Student: The target is a DUF6503 family protein from Bacteroidota: MMQKLLDPGLNYEYLGEASFNEREYHTIKITFNQIGDKPTDIYQIYLNKETLLVDRFLFTVADKGVMDTPLLMEIKYEEIEGKLIPSHRRYKKSSWDANVIDAPWIEVKWSDIRFNNDLTIEDLEKSQ

The starting minibinder is: QRSYLVRQDVAEAGLTQREANRLAALNLEIAETVQDEGAEALRRMPRVEPDPLAPDRYRFRLGDLLVPLRIFEEDRVVVMDERVVRRPR

Backbone model:
């Protein structure tokens, strides 16, 4: 029996700690195994050491050649009826050190709370 | 000169994470274009499909997706206020 592609292809690398706006983070790089010539995305997540939420991450857009200048996503969580909801996101170009360019943020407002969840490892696995 | 604001007023529901990432890159390209050259430059971007019945509306092709945008020039706002449309094969 031909073996299915059973390698889901998530590779985790701990990059150490980082600090942004007096908040402390664990930094984790996530990559995917490349199958064939299809480019794969890179994520660098920032896990907030106090809240244990991912409220910042860098990501690539490999399909469009955006690999050297990733995008930084920032996520604001609000507690609504006992659940933490990612109520607001914003993004723009950044370095891999999360030094953003001097330009306006693109703001994303979540108008349908029922459908939007936090970025999760499961979401990343499904996206590839 | 005031900066343009680019907004997504509609969530990425129904998009894969890869598709959402590509949309983010497109929106940043649009933001750079309008900041550098003004909103009329959007008509000259690759893969743009203007709407002949709605001159303030554009649809950008992004792979199998059509990304609708609306321009409020007096307010200097570009907004995605309609869902991204997935074209059939």
């Amino acid at each position: 029996m031909m073996q299915k592609l059973l390698d889901p292809g998530l590779n985790y690398e701990y990059l150490g700690e980082a600090s942004f706006n007096e908040r402390e983070y664990h930094t984790i790089k996530i990559t995917f195994n490349q199958i064939g010539d299809k480019p794969t995305d890179i994520y660098q997540i920032y896990l907030n050491k106090e809240t244990l939420l991912v409220d910042r991450f860098l990501f690539t857009v490999a399909d469009k050649g955006v690999m050297d200048t990733p995008l930084l996503m920032e996520i604001k969580y609000e507690e609504i009826e006992g659940k933490l909801i990612p109520s607001h996101r914003r993004y723009k170009k950044s370095s891999w050190d999360a030094n953003v360019i001097d330009a306006p943020w693109i703001e994303v407002k979540w108008s349908d709370i029922r459908f939007n969840n936090d970025l999760t490892i499961e979401d990343l696995e499904k996206s590839q | 000169q005031r900066s343009y604001l680019v907004r997504q007023d509609v969530a990425e529901a129904g998009l894969t994470q890869r598709e959402a990432n590509r949309l983010a890159a497109l929106n940043l390209e649009i933001a750079e274009t309008v900041q550098d050259e003004g909103a009329e430059a959007l008509r000259r971007m690759p893969r743009v499909e203007p709407d002949p019945l709605a001159p303030d509306r554009y649809r950008f092709r992004l792979g199998d997706l059509l990304v609708p945008l609306r321009i409020f020039e007096e307010d200097r706002v570009v907004v995605m206020d309609e869902r991204v449309v997935r074209r059939p094969r």

All structures and binding effects here are computed predictions, not measurements.

What does Leu5→Met + Glu12→Asp do? Binder Leu5 grazes target Trp105 and Glu107, and Glu12 forms a salt bridge with target Arg89.

Tutor: This variant is a far poorer predicted binder than the start, which remains the current lead. It cannot be placed reliably on the target. The shorter Asp may fail to reach Arg89, though either replacement could be responsible.

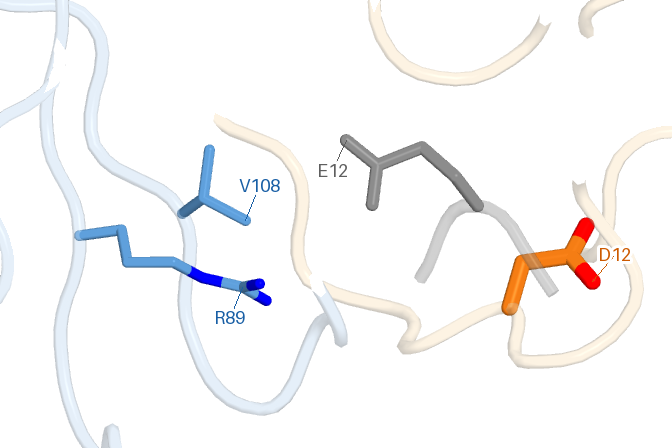
Glu12→Asp beside target Arg89 and Val108, with the old side chain gray, the new one orange and target residues blue. Dashes in these pictures mark polar contacts in a single prediction; a bond that most other predictions lack is treated as absent in the text.

Student: And Gln35→Glu? That residue, in the binder's first helix, has no lasting target contact.

Tutor: It comes out far ahead in the prediction and becomes the current lead. Glu35 makes no lasting contact either, but the binder shifts: its Gln1 meets target Ala103 and Pro104, and its Ser3 hydrogen-bonds to target Glu107, while some other contacts go. The benefit seems indirect.

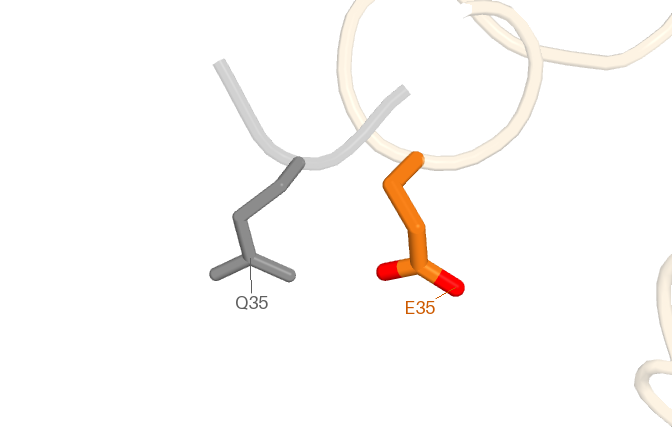
Gln35→Glu, with no target residue close enough to show.

Student: What about Tyr4→Glu in the first strand? Tyr4 lies against target Ile106 and makes backbone hydrogen bonds with target Trp105 and Glu107.

Tutor: The variant is predicted to bind much more weakly than the current lead. Glu4 only brushes Glu107, and those backbone bonds disappear. Losing the ring and putting an acid near another acid probably unsettles the strand pairing.

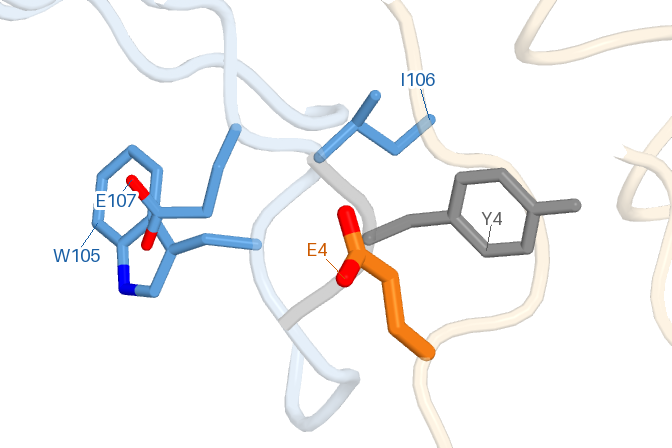
Tyr4→Glu with target Trp105, Ile106 and Glu107.

Student: Next is Gln8→Arg + Asn21→Val. Strand residue Gln8 hydrogen-bonds to the target's Arg89, touches its Val108 and Trp110, and pairs backbones with its Lys109 and Ser111. Helix residue Asn21 hydrogen-bonds to target Tyr43 and touches Phe59.

Tutor: It falls far behind in the prediction, with no dependable binding arrangement. Arg8 may repel target Arg89, and valine's side chain cannot hydrogen-bond, but the effects are not separated.

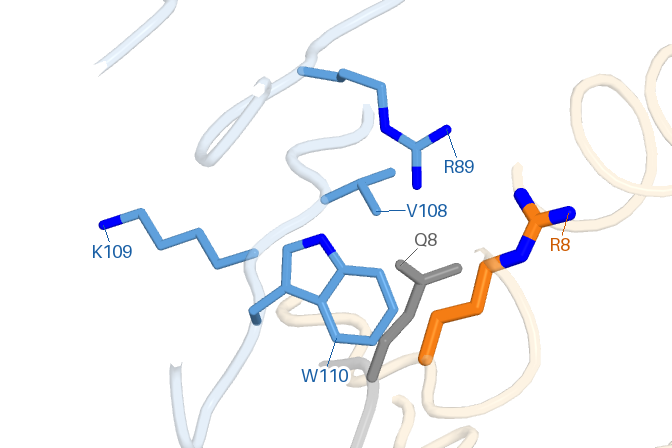
Gln8→Arg overlaid on the earlier pose, with target Arg89, Val108, Lys109 and Trp110.

Student: How about Ser3→Asn + Gln17→Val? Ser3 bonds to target Glu107, and Gln17, in the first helix, rests on target Tyr43.

Tutor: This is expected to be a much weaker binder. Asn3 loses contact, Val17 hardly reaches Tyr43, and binder Tyr4 loses its backbone bond to target Trp105. The original side-chain lengths may simply fit better.

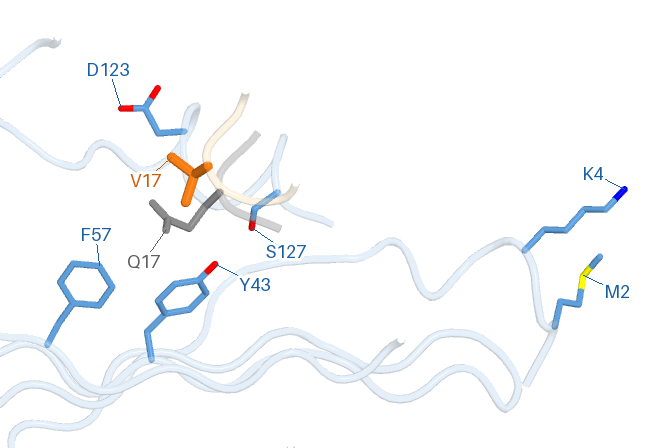
Gln17→Val with target residues including Tyr43 and Phe57.

Student: And Tyr4→Leu + Arg22→Gln? Tyr4 pairs with the target strand, while helix residue Arg22 forms salt bridges with target Asp41 and Asp63 and touches Val61.

Tutor: That gives a far poorer predicted binder. Leu4 merely grazes target Ile106, and Gln22 hydrogen-bonds to Asp63 but cannot form salt bridges. Lost pairing and lost charge could both contribute.

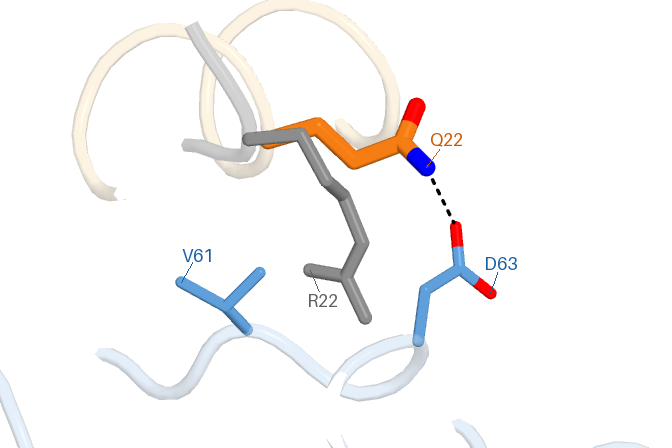
Arg22→Gln in the new pose, with target Val61 and Asp63.

Student: What happens with Leu5→Gln + Val10→Phe? Leu5 now lies across target Glu107 and Lys109, and loop residue Val10 brushes target Trp110.

Tutor: The pair is predicted to bind much more weakly. The binder shifts, Gln5 has no lasting contact, and Phe10 only skims target Lys109, Trp110 and Asp112. Leucine may suit the nonpolar stems of Glu107 and Lys109 better than glutamine does.

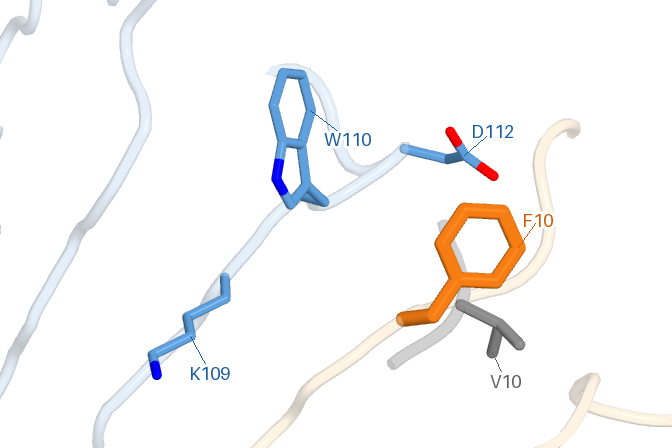
Val10→Phe in the new pose, with target Lys109, Trp110 and Asp112.

Student: And Leu5→Lys alone, at that contact with target Glu107 and Lys109?

Tutor: It comes out behind in the prediction. Lys5 forms no steady salt bridge with Glu107, and the binder moves. Packing seems more useful here than charge.

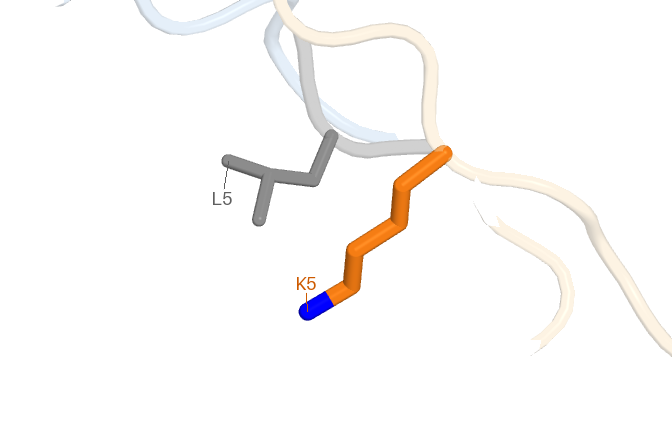
Leu5→Lys in the new pose, with no target residue close enough to show.

Student: What of Gln1→Glu + Ser3→Asp? Terminal Gln1 hydrogen-bonds to target Asp102 and touches Ala103 and Pro104, while Ser3 bonds to target Glu107.

Tutor: A much weaker binder is expected. Neither acid keeps contact, and binder Tyr4 loses its backbone pairing. Repulsion from Asp102 and Glu107 is a plausible cause.

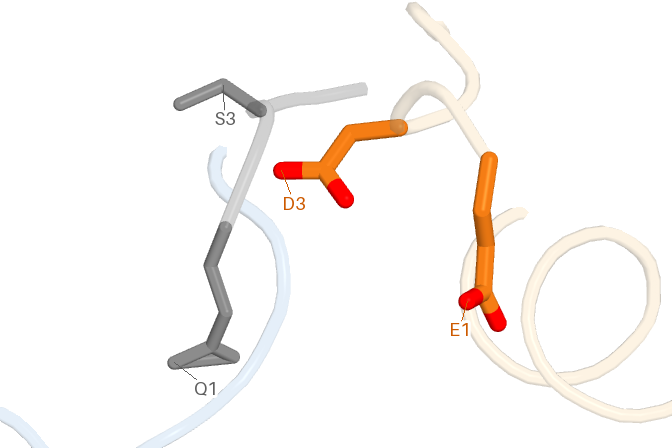
Gln1→Glu + Ser3→Asp in the new pose, with no target residue within drawing range.

Student: Then Gln1→Met + Arg18→Glu? Gln1 has those same contacts, and helix residue Arg18 forms a salt bridge with target Asp63.

Tutor: This is a poorer predicted binder. Neither new residue holds on to the target, and the binder shifts. Asp63 probably repels Glu18, although Met1 may share the blame.

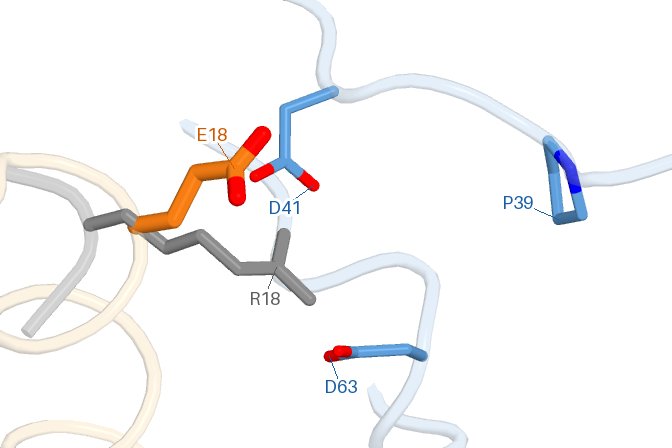
Arg18→Glu with target Pro39, Asp41 and Asp63.

Student: How does Arg18→Leu fare, replacing only that partner of target Asp63?

Tutor: It lands far behind in the prediction, without a reliable placement. Both variants at this position suggest that the acidic patch favors a positive partner.

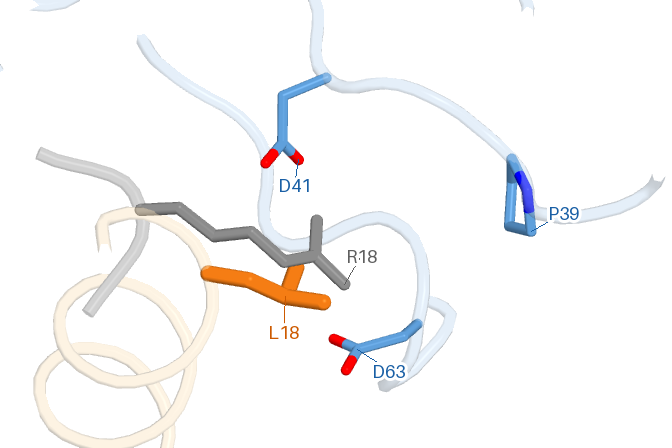
Arg18→Leu with target Pro39, Asp41 and Asp63.

Student: What about Leu53→Asp + Pro68→Ala? Leu53 is in a binder loop and Pro68 in its third strand, neither in steady contact with the target.

Tutor: This variant is predicted to bind more tightly and becomes the current lead, keeping Glu35. The binder shifts, losing some contacts at Gln1 and Ser3, and Ala68 settles against target Phe115. Asp53 makes no lasting contact. Removing proline may regularize the strand, but neither replacement can be credited alone.

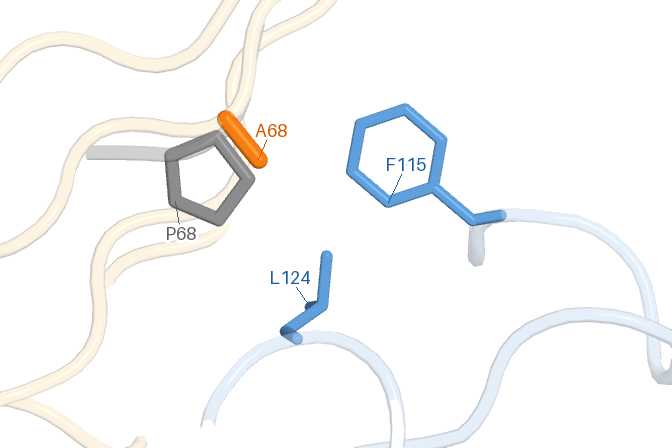
Pro68→Ala in the new pose, with target Phe115 and Leu124.

Student: And Arg87→Val, in the binder's tail, where Arg87 touches target Gln128?

Tutor: It comes out about level in the prediction, so the current lead stays. Val87 touches target Leu124 instead, perhaps an even trade.

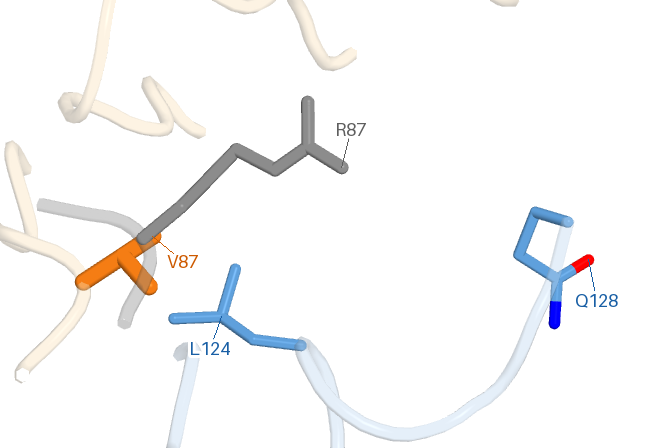
Arg87→Val with target Leu124 and Gln128.

Student: What does Leu5→Ile do? Leu5 still rests on target Glu107 and Lys109.

Tutor: It yields a far poorer predicted binder. Ile5 loses those contacts, and binder Tyr4 and Val6 lose backbone bonds to target Glu107 and Lys109, respectively. Isoleucine is also hydrophobic, so leucine's shape probably matters.

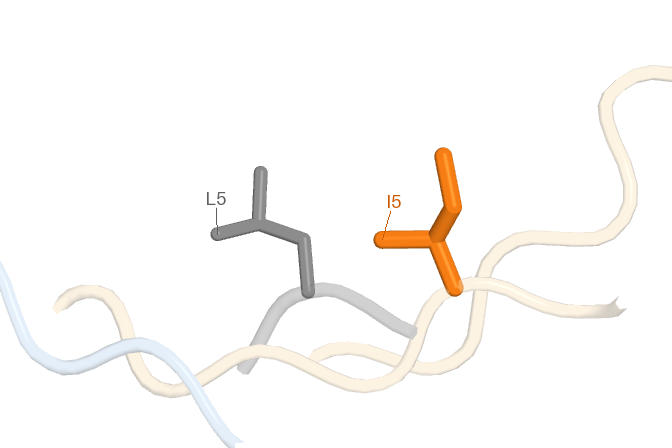
Leu5→Ile in the new pose, with no target residue near enough to draw.

Student: How about Ala31→Gly + Glu49→Asp? Helix residue Ala31 grazes target Ile106, and loop residue Glu49 grazes target Ser127 and Gln128.

Tutor: The variant is expected to be a much weaker binder. Both light contacts vanish, and the first strand shifts. Glycine may loosen the helix, but such slight contacts explain little.

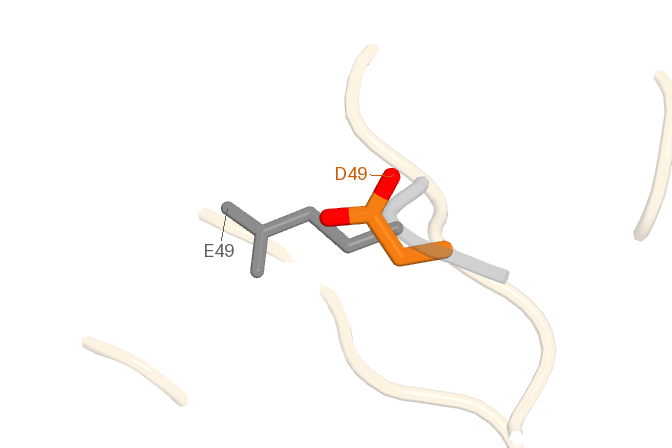
Glu49→Asp in the new pose, with no target residue close enough to show.

Student: And Ala68→Leu + Leu69→Phe? In the third strand, Ala68 sits against target Phe115, which Leu69 just brushes.

Tutor: This one is predicted to bind far more weakly. Neither new residue keeps contact, and binder Leu5 leaves its partners as the pose changes. The larger side chains may not fit.

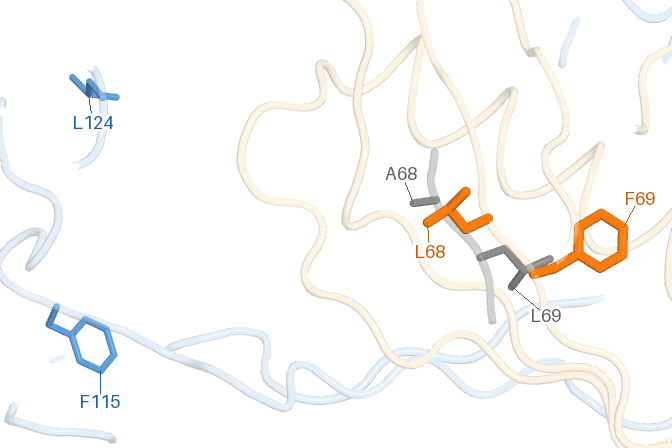
Ala68→Leu + Leu69→Phe with target Phe115 and Leu124.

Student: What about Asn21→Ile? Asn21 hydrogen-bonds to target Tyr43 and lies against Phe59.

Tutor: It comes out far behind in the prediction. Ile21 touches target Phe59 and Val61, but the hydrogen bond is gone. Binder Gln17 also leaves Tyr43, and binder Arg22 loses its bridge to target Asp41. Asparagine's bond may position this stretch of helix.

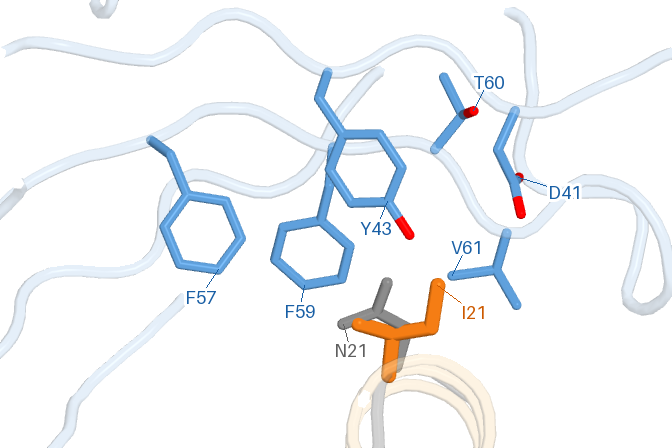
Asn21→Ile with target residues including Asp41, Tyr43, Phe59 and Val61.

Student: Which design is best overall?

Tutor: The one carrying Gln35→Glu + Leu53→Asp + Pro68→Ala, a far better predicted binder than the start, with a confidently modelled interface: QRSYLVRQDVAEAGLTQREANRLAALNLEIAETVEDEGAEALRRMPRVEPDPDAPDRYRFRLGDLLVALRIFEEDRVVVMDERVVRRPR

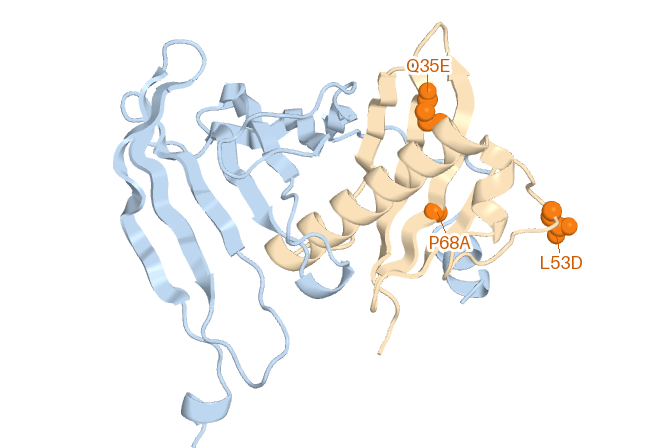
The final complex, with the target pale blue, the binder pale orange and side chains that differ from the start as orange spheres.

Student: So what does this target want from a binder?

Tutor: The predictions favor a strand whose Tyr4, Val6 and Gln8 pair backbones with target Glu107, Lys109 and Ser111. That strand does best with an aromatic ring at position 4, leucine at 5 and probably a neutral amide at 8.

On the binder's helix, they favor positive Arg18 and Arg22 facing the target's Asp41 and Asp63 patch, and polar Asn21 bonding to target Tyr43. Binder Glu35 helps without steady contact, and small Ala68 appears to suit target Phe115.

They argue against acids at binder positions 1, 3 and 4, losing the helix's positive charges, hydrophobic replacements at 21, and extra bulk at 68 and 69, though several of these warnings rest on paired replacements.